# Varying a nanobody against a Sphingomonas enoyl-CoA hydratase/carnithine racemase

Our target was an enoyl-CoA hydratase/carnithine racemase from Sphingomonas.

Target sequence: MIALTLLDDVAIVSIERPDARNALPTGAWRALAASLQTLPTRARALLLRSAVPGVFCAGADLADLARLVEDVDARTEFRRALEDAVGALAALPIPTVAAVEGGCFGAGVALALGCDLIVATPAARFGIPPARLGIGYPAGDVARLARRIGRAQAARLLFTAGSIDSAEALRIGLVDMIGDAAKLIDEIVRNDETALWLLKRTLDDPLDESLDQAFEGSFGNPRFAAGVAHYRDKA

Starting nanobody, numbered sequentially along the chain: EVQLVESGGGLVQPGRSLTLSCAASGFTFHLNDMGWYRQAPGKQRELVAAIIYTLPTYADSVKGRFTISRDNAKNSIYLQMNSLRPEDTALYYCAAYVYVTKSKYWGQGTQVTVSS

Co-folded model of the target and the binder:
């Protein structure tokens, strides 16, 4: 269902459940959270993708959702599993990119929003349909959505339960670019891994006093000295 | 449960050296940032050193005298304190910034006293 592999120091998380349009049961959300908490030390960036053509993630598994009608404990298990998986992704100290090449719905949108950047193809579609079923959307995922695209566009997606194409997703800021996620990952990992980690920490916690000292200390990186020498030689 | 256990504090004479250790558990050590803080009597807690990924940083008052290091295999960080001064007398705290919770966690502290 979900595989984590390491290729050229990029952690690749692949969703592959073709019979269910990559819809994920509670157990798969838990397994994802566990894998992200034990991410290999060599991982410098993460690519989240689908191995199923035309589909990114249809959201939560229908059989799992049906269980929630009568099983109160399963509701808590599902909420925590989803929250833990998306939270673990959002909390990674390395750059993360979601490659959305098809349908991205419900919990699939929450999962993609866990990444720093969402790169879509023209074929991608997005929607958050739980209002159509009379249910909510996890509060942390609502907050993450609203932070990404603003309250008004978040409300529009949540209240209409409708879908939008990749062009509209780009226009409102849900998608960050239409393009090639693998190429973007290559651009990212070309840069210094310590600098990338520091920059992401600074995006997340900009008021921490240690970050002023870390900025100053980063000039001690040998890559900086080599870069300065190169510019001086070209002059 | 995040746990940080400091050790290695004590009474030392000025100009001598001391090594502090901190053993961490309850979180994925290599995916998080670590540091040392200190609090002298009547003063606010202040940064001594931090290590963000592999990047060590230092407060101005300790640069050139103190060295922070981490050992991911032992889930531990260290503070090598050289050329100790009476002004370094404080309770030294191990700290972890844990990305999953976006929170700092603190050990109980280890006392360092620099006196003749």
């Amino acid at each position: 269902m979900i595989a984590l592999t390491l290729l050229d120091d990029v952690a690749i998380v692949s969703i592959e459940r073709p019979d269910a349009r990559n819809a994920l049961p509670t157990g798969a959300w838990r397994a994802l959270a566990a894998s992200l908490q034990t991410l290999p030390t060599r991982a410098r960036a993460l690519l989240l993708r689908s191995a199923v053509p035309g589909v990114f993630c249809a959201g939560a598994d229908l059989a799992d959702l049906a269980r929630l009608v009568e099983d109160v404990d399963a509701r808590t298990e599902f909420r925590r599993a989803l929250e833990d998986a998306v939270g673990a992704l959002a909390a990674l100290p390395i750059p993360t990119v979601a490659a959305v090449e098809g349908g991205c719905f419900g919990a699939g949108v929450a999962l993609a929003l866990g990444c720093d950047l969402i790169v879509a193809t023209p074929a991608a579609r997005f929607g958050i349909p739980p209002a159509r079923l009379g249910i909510g959307y996890p509060a942390g995922d609502v907050a993450r959505l609203a932070r990404r695209i603003g309250r008004a566009q978040a409300a529009r997606l949540l209240f209409t339960a409708g879908s939008i194409d990749s062009a509209e997703a780009l226009r409102i800021g849900l998608v960050d670019m239409i393009g090639d996620a693998a190429k973007l990952i290559d651009e990212i990992v070309r840069n210094d891994e310590t600098a990338l980690w520091l920059l992401k920490r600074t995006l997340d916690d900009p008021l921490d006093e240690s970050l002023d000292q870390a900025f100053e200390g980063s000039f001690g990186n040998p890559r900086f000295a080599a870069g300065v020498a190169h510019y001086r030689d070209k002059a | 449960e995040v746990q940080l256990v400091e050790s290695g504090g004590g009474l030392v004479q000025p100009g001598r050296s001391l090594t502090l250790s901190c053993a961490a558990s309850g979180f994925t050590f290599h995916l998080n940032d670590m540091g040392w803080y200190r609090q002298a009597p009547g003063k606010q807690r202040e940064l001594v050193a931090a290590i963000i990924y592999t990047l060590p940083t230092y407060a101005d008052s300790v640069k050139g005298r103190f060295t922070i290091s981490r050992d991911n295999a032992k889930n531990s960080i260290y503070l090598q304190m050289n050329s100790l001064r009476p002004e370094d007398t404080a309770l030294y705290y191990c700290a972890a910034y844990v990305y999953v919770t976006k929170s700092k966690y603190w050990g109980q502290g280890t006392q360092v006293t620099v006196s003749s």

All structures and binding changes here came from computational prediction, and none from laboratory measurement.

## Tyr53His/Val100Thr

Our first design, Tyr53His/Val100Thr, ranked higher than the start and became the running best. In CDR2, histidine kept tyrosine's packing against target Glu193, Thr194 and Trp197, but hydrogen-bonded to Thr194 instead of Glu193. In CDR3, threonine rested on target Ala91, as the similarly shaped valine had. Either mutation could have been responsible.

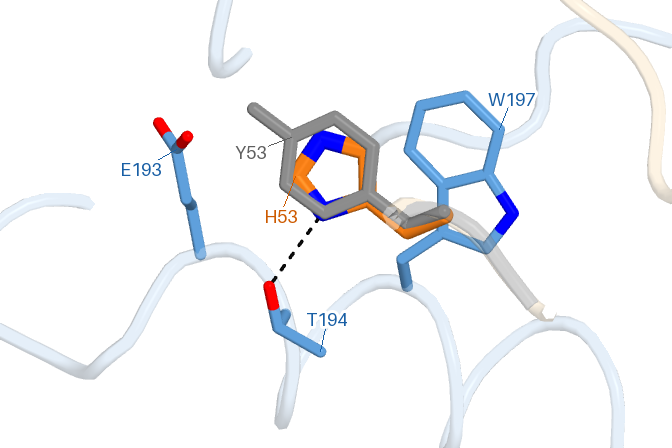
Tyr53His beside target Glu193, Thr194 and Trp197, with the old side chain gray, the new one orange and target residues blue. Each close-up shows one of several predicted models, with close polar atoms joined by dashes; only those that persist from model to model count as bonds in the text.

## Pro56Ala/Thr100Arg

Pro56Ala/Thr100Arg was predicted to boost binding, and both mutations were carried forward. The long, positive arginine kept the contact with target Ala91, added Gly87 and reached Asp84 for a salt bridge. Binder Lys102 also paired with target Asp204. Charge pairing plausibly helped, although position 56, with no consistent contact before or after, may have influenced the shape of CDR2.

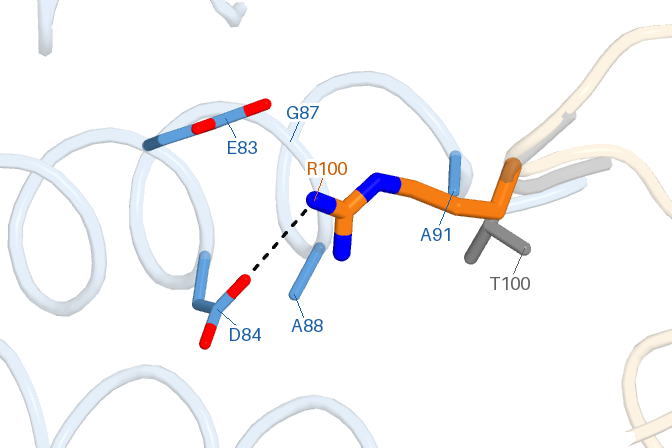
Thr100Arg with target Asp84, Gly87 and Ala91.

## Leu31Phe/Asp33Phe

Leu31Phe/Asp33Phe, in CDR1, was computed to be strongly unfavorable and was dropped. Phe31 extended leucine's contact with target Pro93 to Leu39, Leu92 and Trp197. Phe33, however, merely lay against target Arg201, where aspartate had salt-bridged that arginine and hydrogen-bonded to Trp197. Extra hydrophobic packing apparently could not replace these polar bonds.

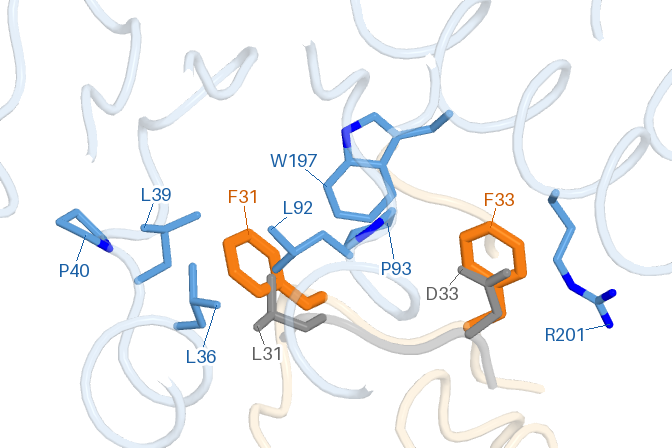
Leu31Phe/Asp33Phe with target Leu39, Leu92, Pro93, Trp197 and Arg201.

## Thr28Ser/His53Ile

Thr28Ser/His53Ile ranked far lower than the running best. There, Thr28 in CDR1 had hydrogen-bonded to the backbone of target Gln37, and His53 to both Glu193 and Thr194 of the target. The mutant could not be placed reliably on the target, so its contacts offered no explanation.

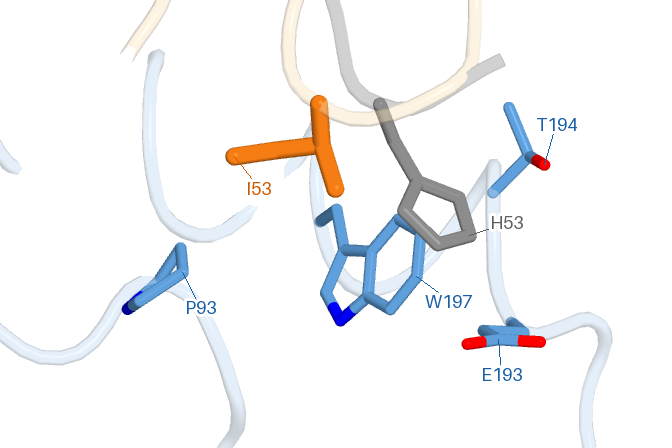
His53Ile near target Glu193, Thr194 and Trp197.

## Thr57Ser/Tyr99Arg

The predicted effect of Thr57Ser/Tyr99Arg was positive, making this the running best. Ser57 in CDR2 stayed on target Gln213 but left Ala214. Arg99 in CDR3 retained packing against target Ala91, Pro93 and Arg201, without tyrosine's hydrogen bond to Trp197. Framework Lys63 gained a salt bridge to target Glu216, while binder Lys102 lost its own. This mixed exchange did not readily explain the gain.

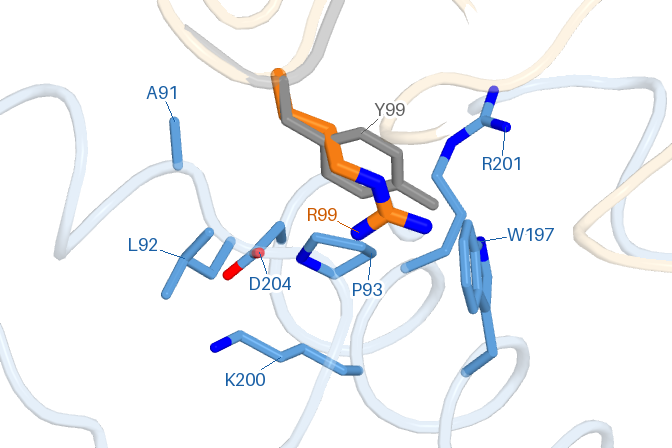
Tyr99Arg among target Ala91, Pro93, Trp197 and Arg201.

## Tyr97Gln/Arg99Tyr

Tyr97Gln/Arg99Tyr was predicted to diminish binding sharply and was set aside. In CDR3, Tyr97 had lain against target Arg201 and Asp205, whereas glutamine only grazed Asp205 and Asp208. Tyr99 kept target Ala91 and Arg201 but lost Pro93. Removing the broad ring at 97 was a likely cost, though it was not tested alone.

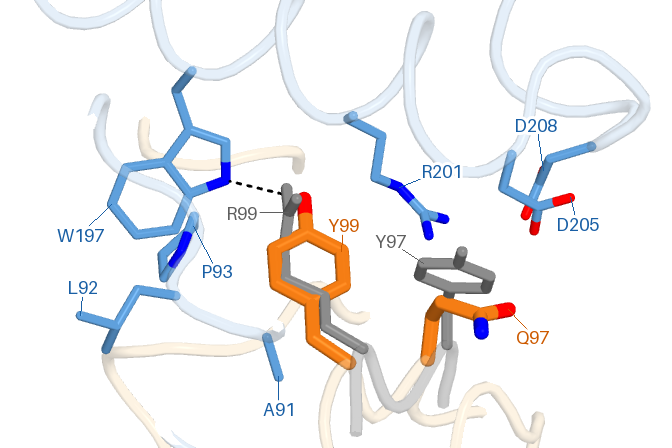
Tyr97Gln/Arg99Tyr with target Ala91, Pro93, Arg201, Asp205 and Asp208.

## Leu31Met/His53Val

With Leu31Met/His53Val, the design ranked far lower. Methionine reached beyond target Pro93 to Gln37, Leu39 and Leu92, but valine touched only Trp197 and lacked histidine's hydrogen bonds. Binder Thr28, His30 and Thr54 lost their hydrogen bonds too, suggesting that both CDR1 and CDR2 had been unsettled.

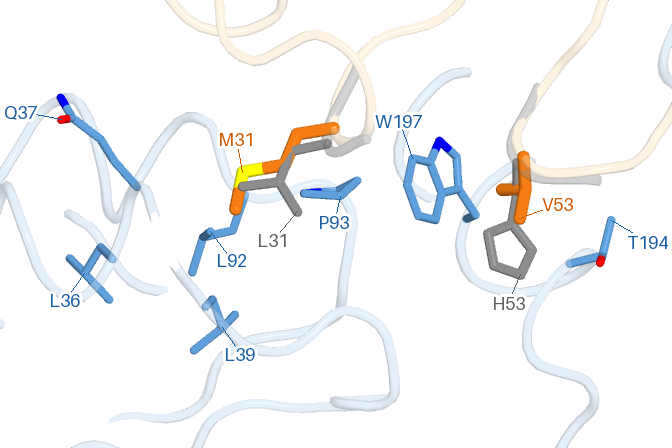
Leu31Met/His53Val with target Gln37, Leu39, Pro93, Thr194 and Trp197.

## His53Gly/Arg100Val

His53Gly/Arg100Val ranked about level with the running best, which stayed in place. Glycine gave up histidine's hydrogen bonds and only brushed target Trp197, while valine kept target Ala91 but lost the Asp84 salt bridge. New contacts may have compensated: binder Tyr37, Ile52 and Arg99 engaged target Glu209, Arg201 and Asp204, respectively.

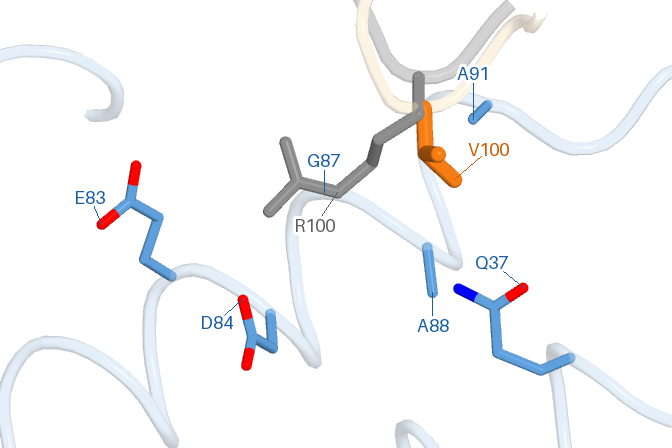
Arg100Val beside target Asp84, Gly87 and Ala91.

## Leu55Tyr/Arg99Trp

For Leu55Tyr/Arg99Trp, the predicted effect was strongly negative. Leu55 in CDR2 had fitted against the target's small helical residues Ala214, Gly217 and Ser218. Tyrosine left the first two for Thr194, Leu198 and a hydrogen bond to Asn221. Trp99 added contacts with target Trp197 and Lys200, but binder Thr28 lost its hydrogen bond. The larger rings may have shifted how the nanobody sat.

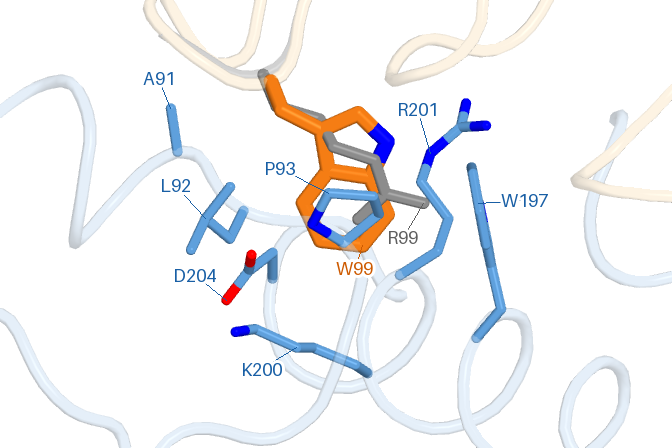
Arg99Trp among target Ala91, Pro93, Trp197, Lys200 and Arg201.

## His53Leu/Arg100His

His53Leu/Arg100His was computed to be unfavorable. Leucine preserved the packing on target Glu193, Thr194 and Trp197, but its side chain could not hydrogen-bond. His100, shorter than arginine and mostly uncharged, retained target Gly87 while losing Ala91 and the Asp84 salt bridge. This time no new polar bonds appeared to offset the losses.

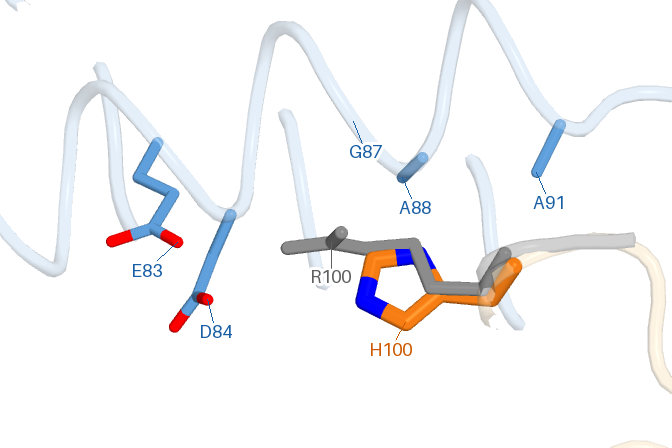
Arg100His next to target Asp84, Gly87 and Ala91.

## His53Phe/Arg99Tyr

His53Phe/Arg99Tyr ranked lower than the running best. Tyr99 kept arginine's packing and restored the hydrogen bond to target Trp197. Phenylalanine covered the same residues as histidine without bonding to target Glu193 or Thr194, so a nonpolar ring against those polar groups was the likelier cost.

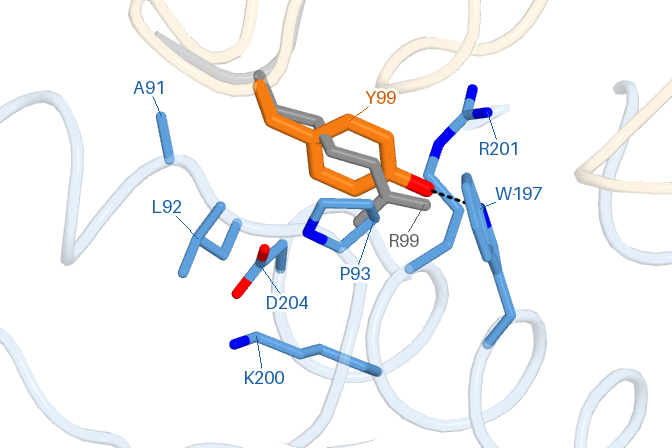
Arg99Tyr with target Ala91, Pro93, Trp197 and Arg201.

## Asp33Tyr/Leu55Met

Asp33Tyr/Leu55Met was predicted to diminish binding. Tyrosine still touched target Trp197 and Arg201, but without aspartate's hydrogen bond and salt bridge, and binder Arg99 also lost its contact with that arginine. Met55 exchanged target Gly217 for Thr194. The missing negative charge was again a plausible cause, though methionine may have contributed.

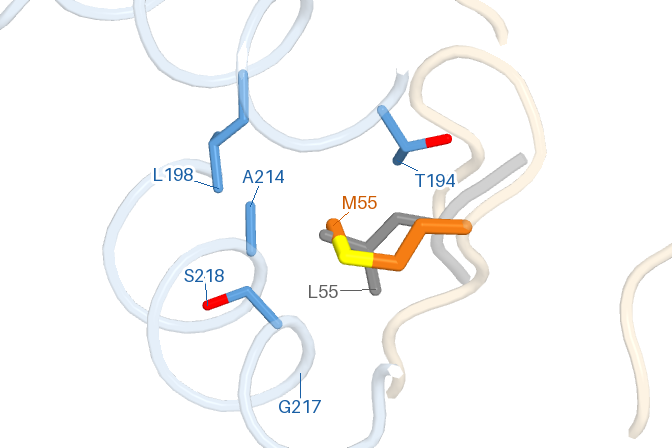
Leu55Met beside target Thr194, Ala214, Gly217 and Ser218.

## His53Gly/Thr54Asp

The predicted effect of His53Gly/Thr54Asp was roughly neutral, and neither mutation was kept. Both CDR2 positions lost their hydrogen bonds, and Asp54 sat near the similarly negative target Glu193. As in the earlier glycine design, binder Ile52 met target Arg201 and binder Arg99 salt-bridged target Asp204. Perhaps removing the side chain at 53 allowed a compensating fit.

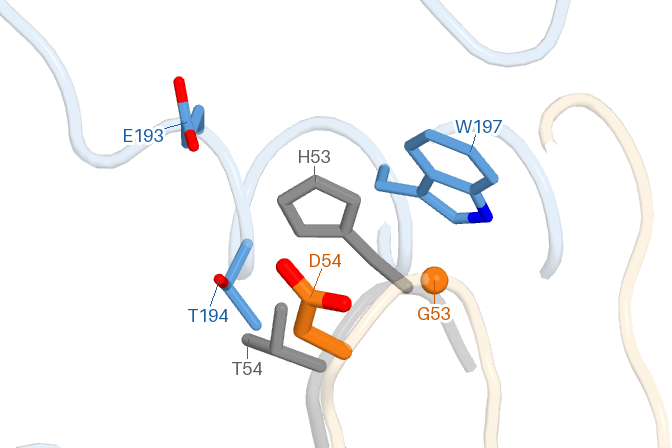
His53Gly/Thr54Asp near target Glu193, Thr194 and Trp197.

## Asp33Met/Thr54Gln

Asp33Met/Thr54Gln was computed to be highly unfavorable. Methionine lay against target Arg201 and Leu211 with neither of aspartate's polar bonds, and glutamine scarcely reached target Thr194, threonine's hydrogen-bond partner. Binder Thr28 and His30 also lost their bonds to the target backbone. Since the previous design had tolerated a change at 54, suspicion fell mainly on position 33.

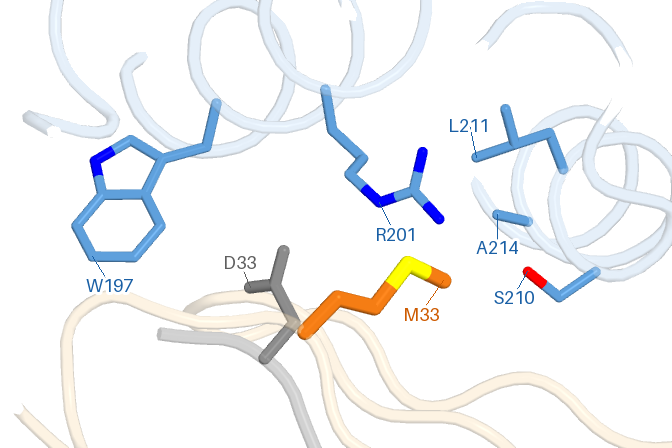
Asp33Met with target Trp197, Arg201 and Leu211.

## Leu55Phe/Arg99Ile

Leu55Phe/Arg99Ile ranked far lower. Phenylalanine kept leucine's partners and added target Thr194, while the shorter isoleucine held target Ala91 and Pro93 but lost Arg201. Binder Lys63 lost its salt bridge, though binder Tyr97 gained a hydrogen bond to target Asp205. Either bulk at 55 or reduced reach at 99 could have mattered.

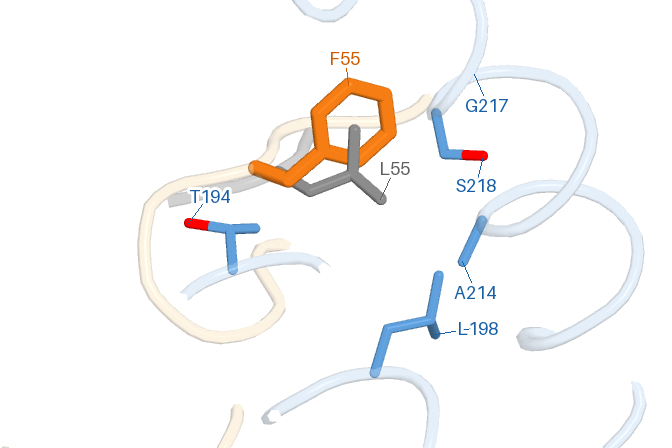
Leu55Phe against target Thr194, Ala214, Gly217 and Ser218.

## His30Arg/Arg99Tyr

His30Arg/Arg99Tyr left predicted binding about unchanged and was not carried forward. In CDR1, arginine kept histidine's hydrogen bond to the backbone of target Leu39 but lost Thr41, and binder Thr28 lost its bond. In return, Tyr99 bonded to target Trp197 and binder Lys102 paired with target Asp204. Tyrosine thus seemed acceptable at 99, pointing to its partner mutations in the earlier losses.

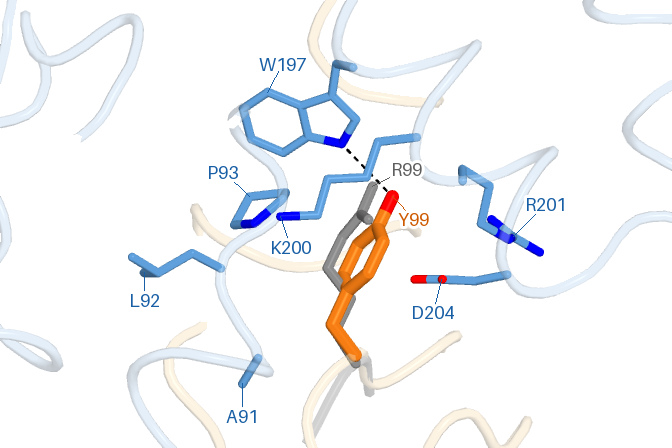
Arg99Tyr among target Pro93, Trp197, Arg201 and Asp204.

## His53Leu/Leu55Ser

His53Leu/Leu55Ser was predicted to diminish binding greatly. Leu53 again packed without histidine's hydrogen bonds. The small, polar serine left target Ala214, Gly217 and Ser218 and only skimmed Thr194. The drop exceeded that of the other His53Leu design, suggesting that hydrophobic packing at 55 mattered.

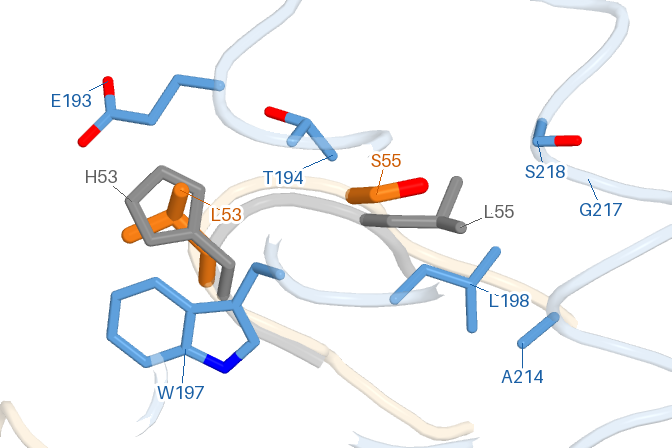
His53Leu/Leu55Ser with target Glu193, Thr194, Trp197, Ala214, Gly217 and Ser218.

## What this target wants from a binder

The best design overall carried Tyr53His/Pro56Ala/Thr57Ser/Tyr99Arg/Val100Arg relative to the start and ranked far higher than it, with a confidently predicted interface.

Final sequence: EVQLVESGGGLVQPGRSLTLSCAASGFTFHLNDMGWYRQAPGKQRELVAAIIHTLASYADSVKGRFTISRDNAKNSIYLQMNSLRPEDTALYYCAAYVRRTKSKYWGQGTQVTVSS

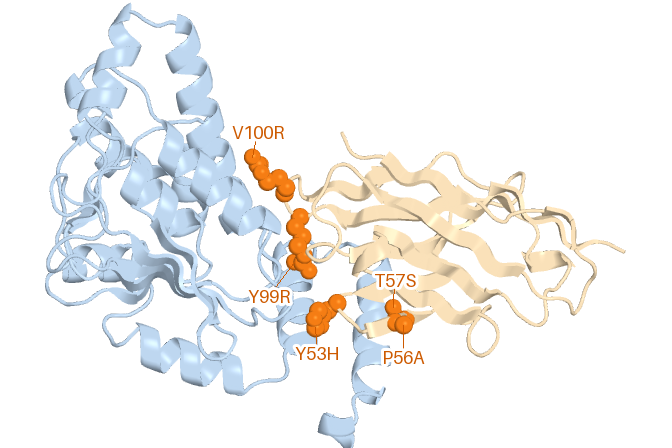
The whole final complex, with the target pale blue, the binder pale orange and side chains that differ from the start as orange spheres.

Because mutations came in pairs, the preferences at single positions remained inferences. At the core, the predictions favored aspartate at binder position 33 for target Trp197 and Arg201, leucine at 55 for the helix around target Gly217, and tyrosine at 97 against target Arg201 and Asp205.

Around that core, they favored histidine at 53, hydrogen-bonding to target Glu193 and Thr194, and arginine at 100, reaching target Asp84. Neither was indispensable, since glycine at 53 was tolerated even with valine at 100. Position 99 accepted arginine or tyrosine across target Ala91, Pro93 and Arg201, while binder Thr28 and His30 supplied hydrogen bonds to the target backbone.

The predictions disfavored designs with uncharged bulk at 33, aromatic rings or serine at 55, glutamine at 97, or purely hydrophobic side chains at 53. Touching more of the target was not enough: the modelled interface seemed to reward side chains that matched the local charge, polarity and available space.